The target is a protein adenylyltransferase: MKKQQIKTGWPKGNIVITKEEILKTLAKDKPELQKQFKVSKIALFGSYARGDQQAGSDVDILVEVDPSIGLDFVTLAERIERLLGVSVDLVSSRAVKPRAMKFIQPELIYV

The starting nanobody, numbered sequentially along its chain, is: QVQLQESGGGLVQAGGSLRLSCAASGITLSKYVVAWYRQTPGKQRERIAIITLNGLPLYVDSVKGRFTISRDDAKNTMYLQMNSLIPEDTAVYYCNLDLLEPDSDEDFWGRGTQVTVSS

Structure prediction before any mutation:
């Protein structure tokens, strides 16, 4: 483990990415994400899926992952951020309450 | 032993063009997210262009369509082609290499190159 200094997260800035670029990038890298992180499904939701995102909006990604992923979930989120160049809210399907899933499910776009 | 060396800055009239270069040694650029930042006095350093891990170039709105980030893997050098420059583009421009390791102490930065756009 490196010293006590903590990286402050993804750098600030409103880099622009489109819905189409997100979906293409995730589809291209999905096999490696499945291999390295045991991801079974990846979907886009939220403002980017609806097409109403603003500059600086986080990209909402839903994943189905093996419960054994543990702390590597953070590493997966950081990897996806570096693939997309923007901040990502990564959500495990297991963590979504059934009531919230009712609102998310119609806008899910699986890759 | 990692070094990033910027070049290509200078004084240019509005509407003009400049090409910035960032040569890297001691590290392979194609393995990392690479970026250009700029900073004006009194403001935070702003990320304006990146090449993602999969080679996708992306920009902020203020430069999209005018600036082009690229990378020459054979020369281990990245570039920023800046066209249609305006006085608001005046800044110190930095190249940056984002490390993938979560426990890295810091990213690598160049020393910066001044770009001044006169009206």
């Amino acid at each position: 483990m490196k010293k006590q200094q903590i990286k402050t997260g993804w750098p600030k800035g409103n880099i622009v990415i489109t819905k189409e670029e997100i979906l293409k990038t995730l589809a291209k890298d999905k096999p490696e994400l499945q291999k390295q992180f045991k991801v079974s499904k990846i979907a886009l939701f939220g403002s980017y899926a609806r097409g109403d995102q603003q500059a600086g909006s986080d990209v909402d990604i839903l994943v189905e992952v093996d419960p054994s992923i543990g702390l590597d979930f953070v590493t997966l989120a950081e990897r996806i951020e570096r693939l997309l160049g923007v901040s990502v809210d990564l959500v495990s399907s297991r963590a979504v309450k059934p009531r919230a899933m009712k609102f998310i499910q119609p806008e899910l776009i699986y890759v | 032993q990692v070094q990033l060396q910027e070049s290509g800055g200078g004084l240019v009239q509005a509407g003009g063009s400049l090409r910035l270069s960032c040569a890297a040694s001691g590290i392979t650029l194609s393995k990392y997210v690479v970026a250009w930042y700029r900073q004006t006095p009194g403001k935070q350093r702003e990320r304006i262009a990146i090449i993602t891990l999969n080679g996708l170039p992306l920009y902020v709105d203020s430069v999209k369509g005018r600036f082009t980030i690229s990378r020459d893997d054979a020369k281990n050098t990245m570039y920023l082609q800046m066209n249609s420059l305006i006085p608001e583009d005046t800044a110190v421009y930095y190249c940056n290499l984002d490390l993938l390791e979560p426990d890295s102490d810091e990213d690598f930065w160049g020393r910066g190159t001044q770009v001044t756009v006169s009206s």

All structures and binding effects here are computed predictions, with no experimental measurements behind them.

What happens when the nanobody's CDR2 changes from L to K at position 56?

Result: The mutation is predicted to weaken binding greatly. L56 only grazes target I17, E21 and T25, yet with lysine the nanobody cannot be placed reliably. The nearby negative charge of E21 is apparently not enough to make a positive side chain welcome.

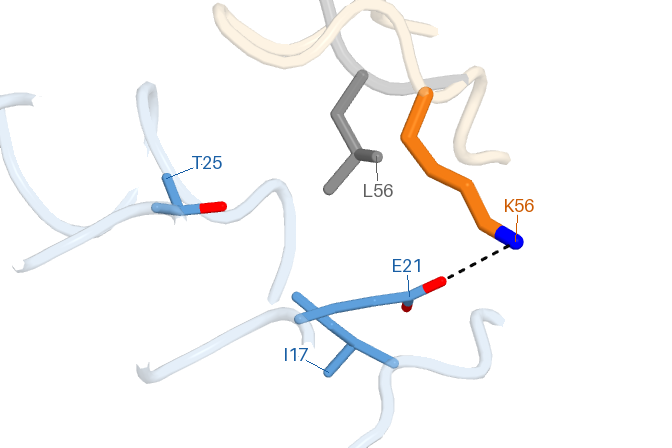
L to K at position 56, with the old side chain gray, the new one orange, and target I17, E21 and T25 blue. Each close-up shows one of several predicted models, with close polar atoms joined by dashes; the description keeps to bonds found in a majority of the models.

What about V to R at position 33, L to F at position 56 and S to A at position 104?

Result: The calculation strongly disfavors the trio. V33 in CDR1 rests against target W10 and R82, while S104 in CDR3 has no lasting contact. The variant has no dependable pose. An arginine beside R82 could bring crowding and repulsion, but the larger ring at 56 may also contribute.

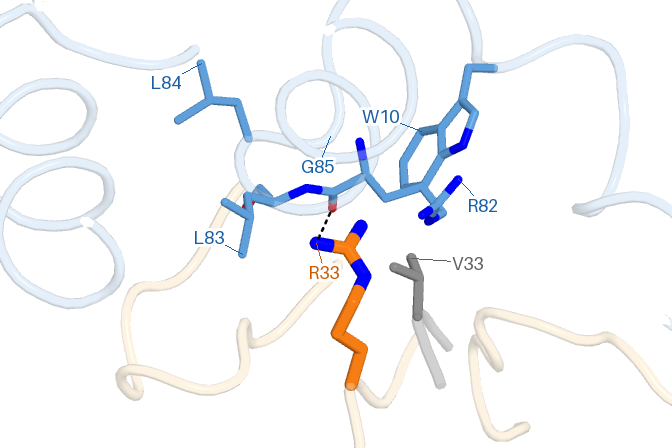
V to R at position 33, with target W10, R82, L83, L84 and G85.

How does the nanobody fare with Y to V at position 59, D to W at position 103 and D to Y at position 105?

Result: It is predicted to bind more weakly. Position 59 keeps its backbone hydrogen bond to target V16, neither new CDR3 aromatic finds a steady partner, and binder D61 gains contact with V16. These contacts do not explain the loss.

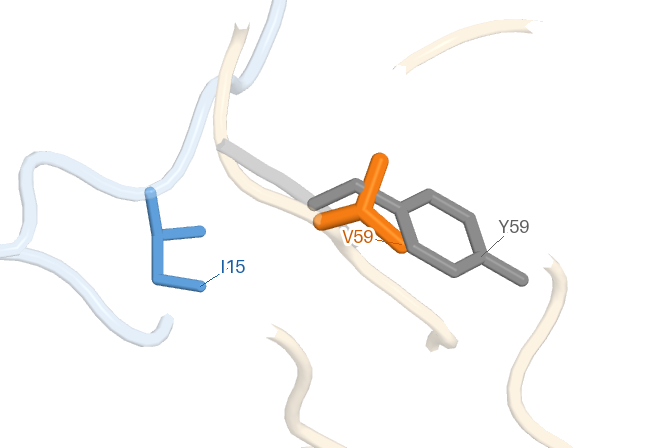
Y to V at position 59, with target I15.

What comes of I to L at position 50 with D to S at position 105?

Result: The pair is predicted to strengthen binding and becomes the working design. Leucine in CDR2 lies against target I15 and G85 just as isoleucine does, and position 105 stays out of the interface. Either the altered shape or the removed negative charge could be responsible.

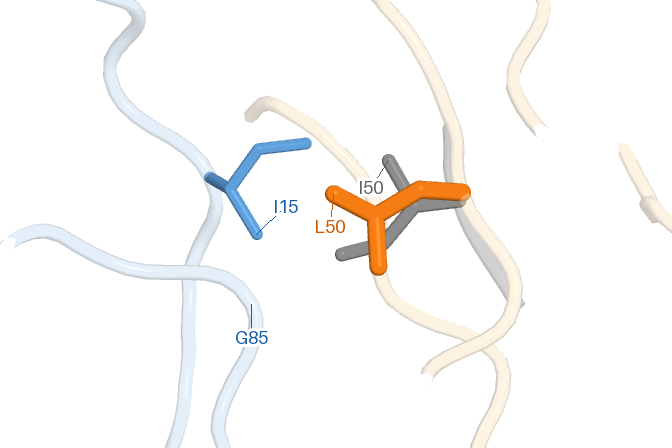
I to L at position 50, with target I15 and G85.

How does V to Q at position 33 do on its own?

Result: It is expected to hurt badly. Valine's contacts with target W10 and R82 give way to an uncertain pose. Glutamine, like the arginine tried earlier, is longer and more polar, suggesting that this spot suits a compact, nonpolar side chain.

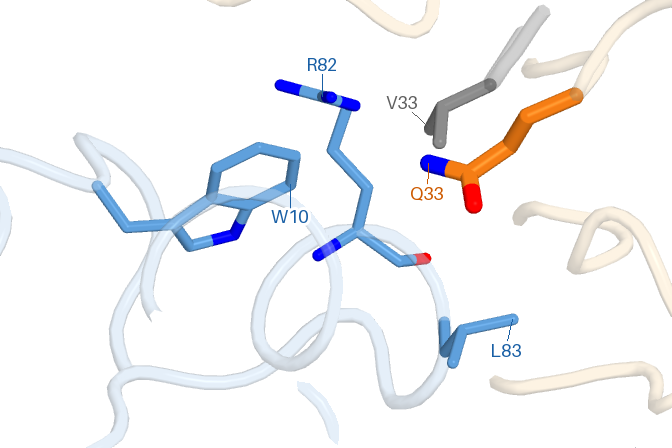
V to Q at position 33, with target W10, R82 and L83.

What if CDR3 changes from D to Y at position 98?

Result: This is predicted to be very damaging. D98 touches target W10 and forms a salt bridge with R82, whereas the tyrosine variant yields no convincing complex. A bulky, neutral ring cannot supply that charge pairing and may not fit the space.

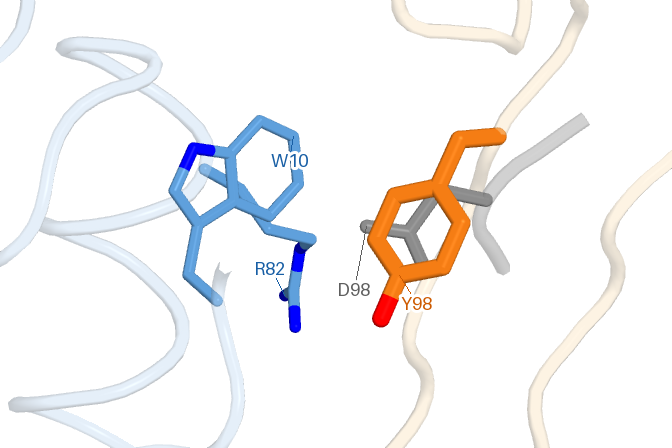
D to Y at position 98, with target W10 and R82.

What does N to L at position 54 do in CDR2?

Result: The nanobody is predicted to bind more tightly, and the mutation joins the working design. Asparagine contacts target L83, while leucine also reaches K28 and D29. It probably offers a better nonpolar surface for L83 and the carbon portions of those charged residues. Binder R47, in the framework, also gains a hydrogen bond to the backbone of target G85.

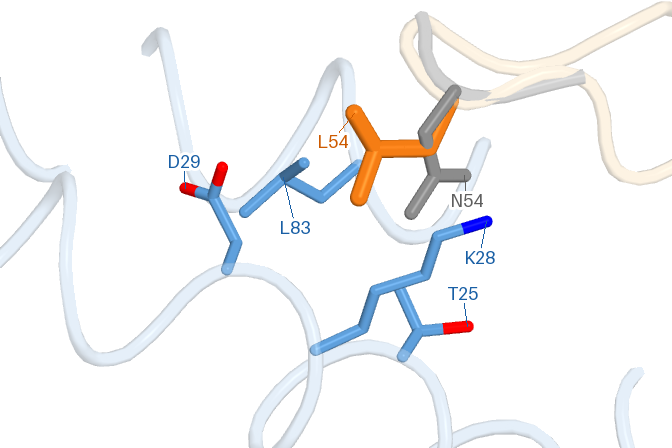
N to L at position 54, with target T25, K28, D29 and L83.

How about L to Y at position 56?

Result: Predicted binding is much weaker. L56 now sits against target E21, and tyrosine leaves no trustworthy pose. The ring may be too bulky beside this target helix, which would also fit the round containing phenylalanine.

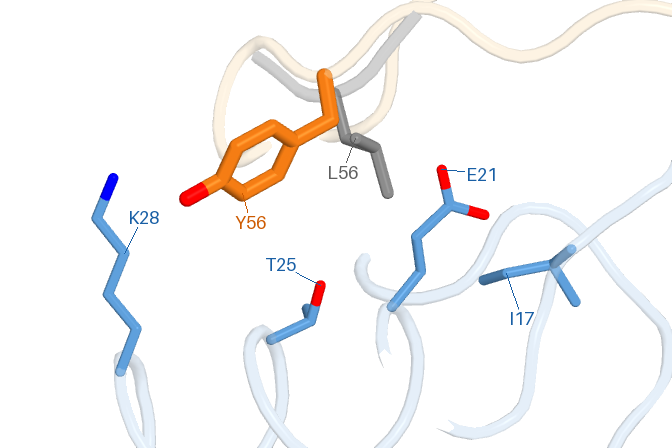
L to Y at position 56, overlaid on the earlier design's pose, with target I17, E21, T25 and K28.

What follows from L to V at position 100 and D to G at position 103?

Result: Both are predicted to be tolerated, with no clear gain, so the working design stands. Position 100 trades a backbone hydrogen bond with target R82 for packing against it. G103 brushes target E78, while binder L50 loses contact with G85. These small shifts may cancel.

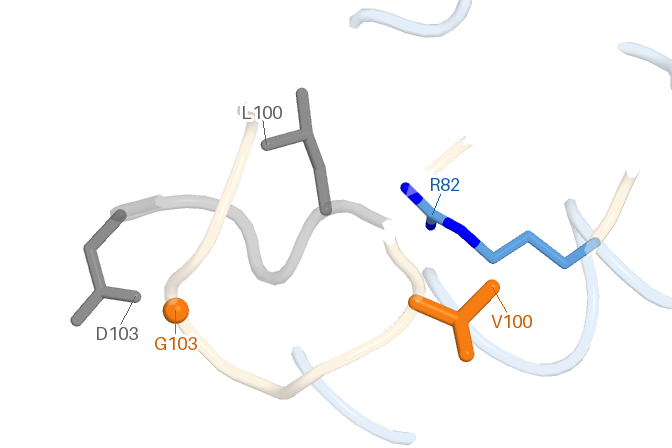
L to V at position 100 and D to G at position 103 with target R82, the old binder overlaid on the new pose.

And T to F at position 52, L to K at position 56 and E to R at position 101?

Result: The combination is heavily disfavored by the calculation. Beforehand, T52 meets target L83, L56 meets E21, and E101 skims E78 and R82. Afterward, no reliable pose emerges. The lysine could be enough, given the first round, so the other mutations cannot be judged separately.

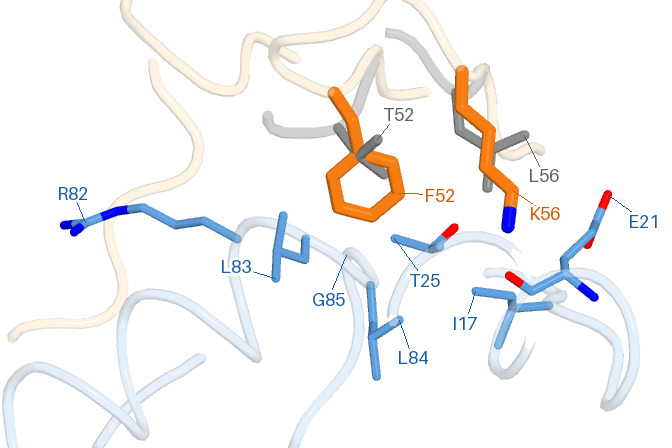
T to F at position 52 and L to K at position 56 on the earlier pose, with target I17, E21, T25 and R82 through G85.

What does L to V at position 100 do alone?

Result: Predicted binding is essentially unchanged, and leucine stays. Packing again replaces the backbone hydrogen bond with target R82, suggesting that either nonpolar side chain can serve here.

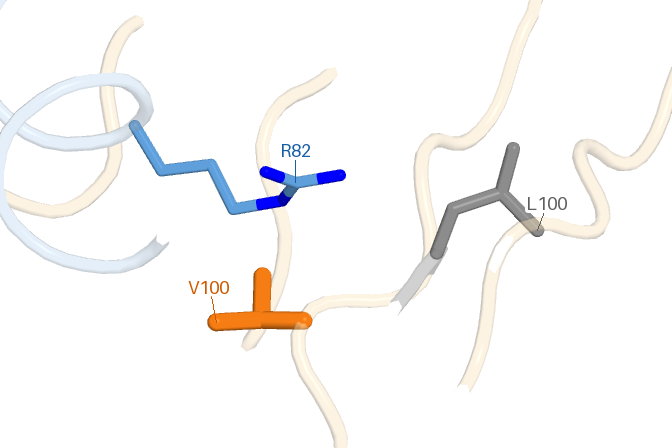
L to V at position 100 with target R82, the old binder overlaid on the new pose.

How do L to I at position 50, L to P at position 100 and S to I at position 104 combine?

Result: They are expected neither to help nor to hurt, and are not kept. Position 50 retains target I15 and G85, and 104 has no steady partner. Proline loses the hydrogen bond to target R82 and only grazes it, so that bond appears dispensable.

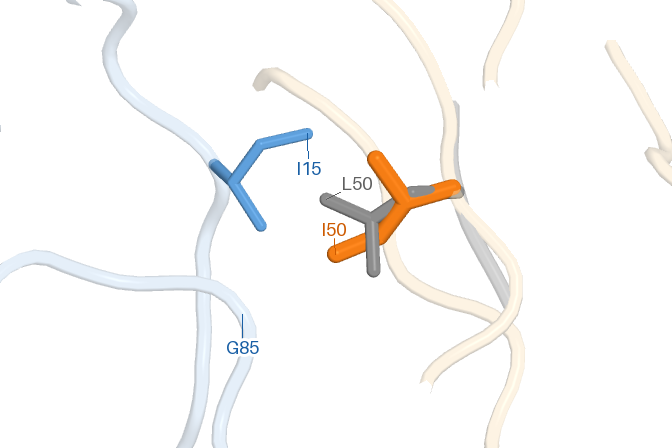
L to I at position 50, with target I15 and G85.

What if L to I at position 29 accompanies L to V at position 100?

Result: The calculation is indifferent, leaving the working design as it is. Position 29 in CDR1 makes no lasting contact with either side chain, and V100 again leans on target R82.

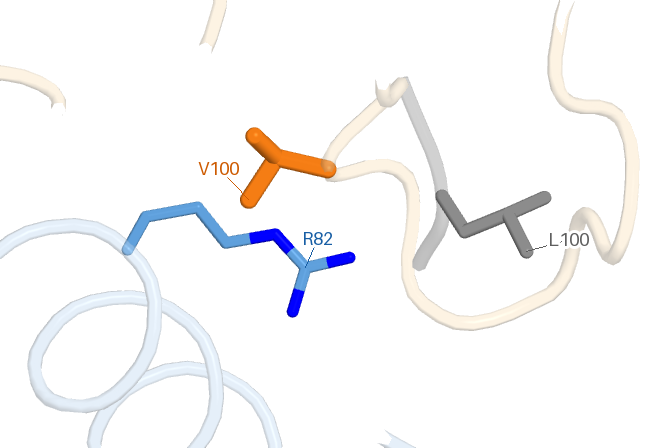
L to V at position 100 beside target R82, with the old binder placed on the new pose.

What about L to I at position 50, D to S at position 98 and L to M at position 99?

Result: This set is predicted to weaken binding sharply. Position 50 keeps its contacts and 99 still skims target R82, but serine loses the contact D98 makes with target W10. Together with the tyrosine round, this points to losing aspartate as the likely cause, though methionine may contribute.

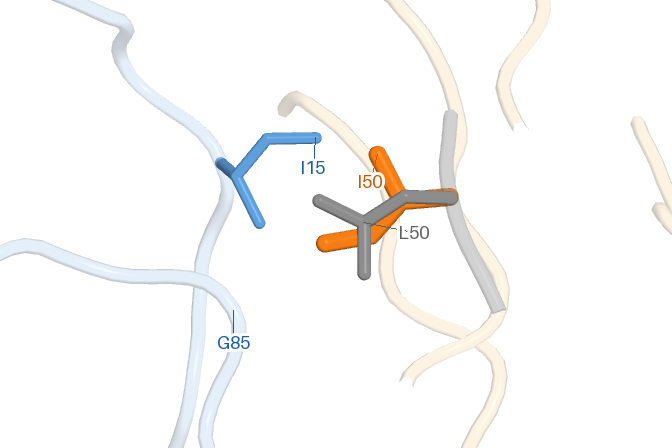
L to I at position 50, beside target I15 and G85.

What happens with L to I at position 50, D to G at position 103 and S to I at position 104?

Result: The trio is predicted to be advantageous and enters the working design. Position 50 keeps target I15 and exchanges G85 for W10, plausibly a better hydrophobic partner. Positions 103 and 104 make no steady contact. Each mutation has already appeared in a neutral round, so the benefit may depend on the combination.

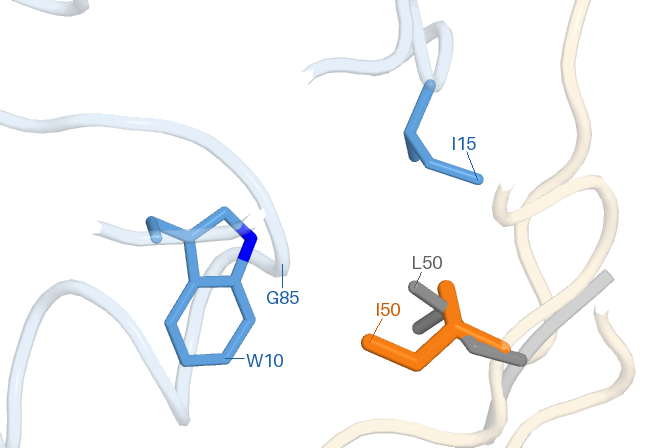
L to I at position 50, with target W10, I15 and G85.

How do L to E at position 56 and D to Y at position 107 fare?

Result: They are expected to hurt severely. L56 contacts target E21 and D107 in CDR3 lightly touches K7, but the variant cannot be placed with confidence. Glutamate may repel E21, although lysine also fares poorly, so leucine's size and nonpolar character seem the better explanation. The effect of position 107 is not isolated.

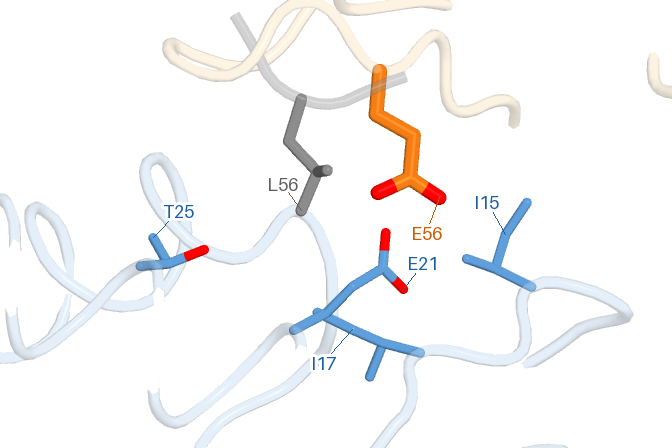
L to E at position 56, with target I15, I17, E21 and T25.

The best design overall carries N to L at position 54, D to G at position 103, S to I at position 104 and D to S at position 105, with position 50 back at isoleucine. It has a confidently modelled interface and is predicted to bind far more tightly than the start: QVQLQESGGGLVQAGGSLRLSCAASGITLSKYVVAWYRQTPGKQRERIAIITLLGLPLYVDSVKGRFTISRDDAKNTMYLQMNSLIPEDTAVYYCNLDLLEPGISEDFWGRGTQVTVSS

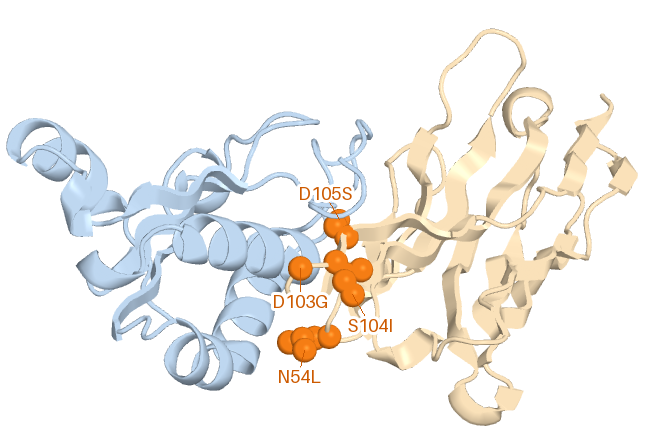
The final complex, with the target pale blue, the nanobody pale orange and side chains that differ from the start as orange spheres.

For this target, the predictions favor a largely nonpolar CDR2 surface. Binder I50 and L58, with framework R47 and V60, cover the target loop around W10, I15 and I17. Binder T52, L53 and L54 gather around target L83, with L54 extending to K28 and D29. Backbone hydrogen bonds join binder L53 to target R82 and binder Y59 to target V16.

They also favor a compact valine at 33, leucine at 56, and aspartate at 98, which forms salt bridges with target K7 and R82 in the final model. Position 100 is more forgiving. The mutations to avoid are long polar side chains at 33, charged or aromatic ones at 56, and removal of the acid at 98.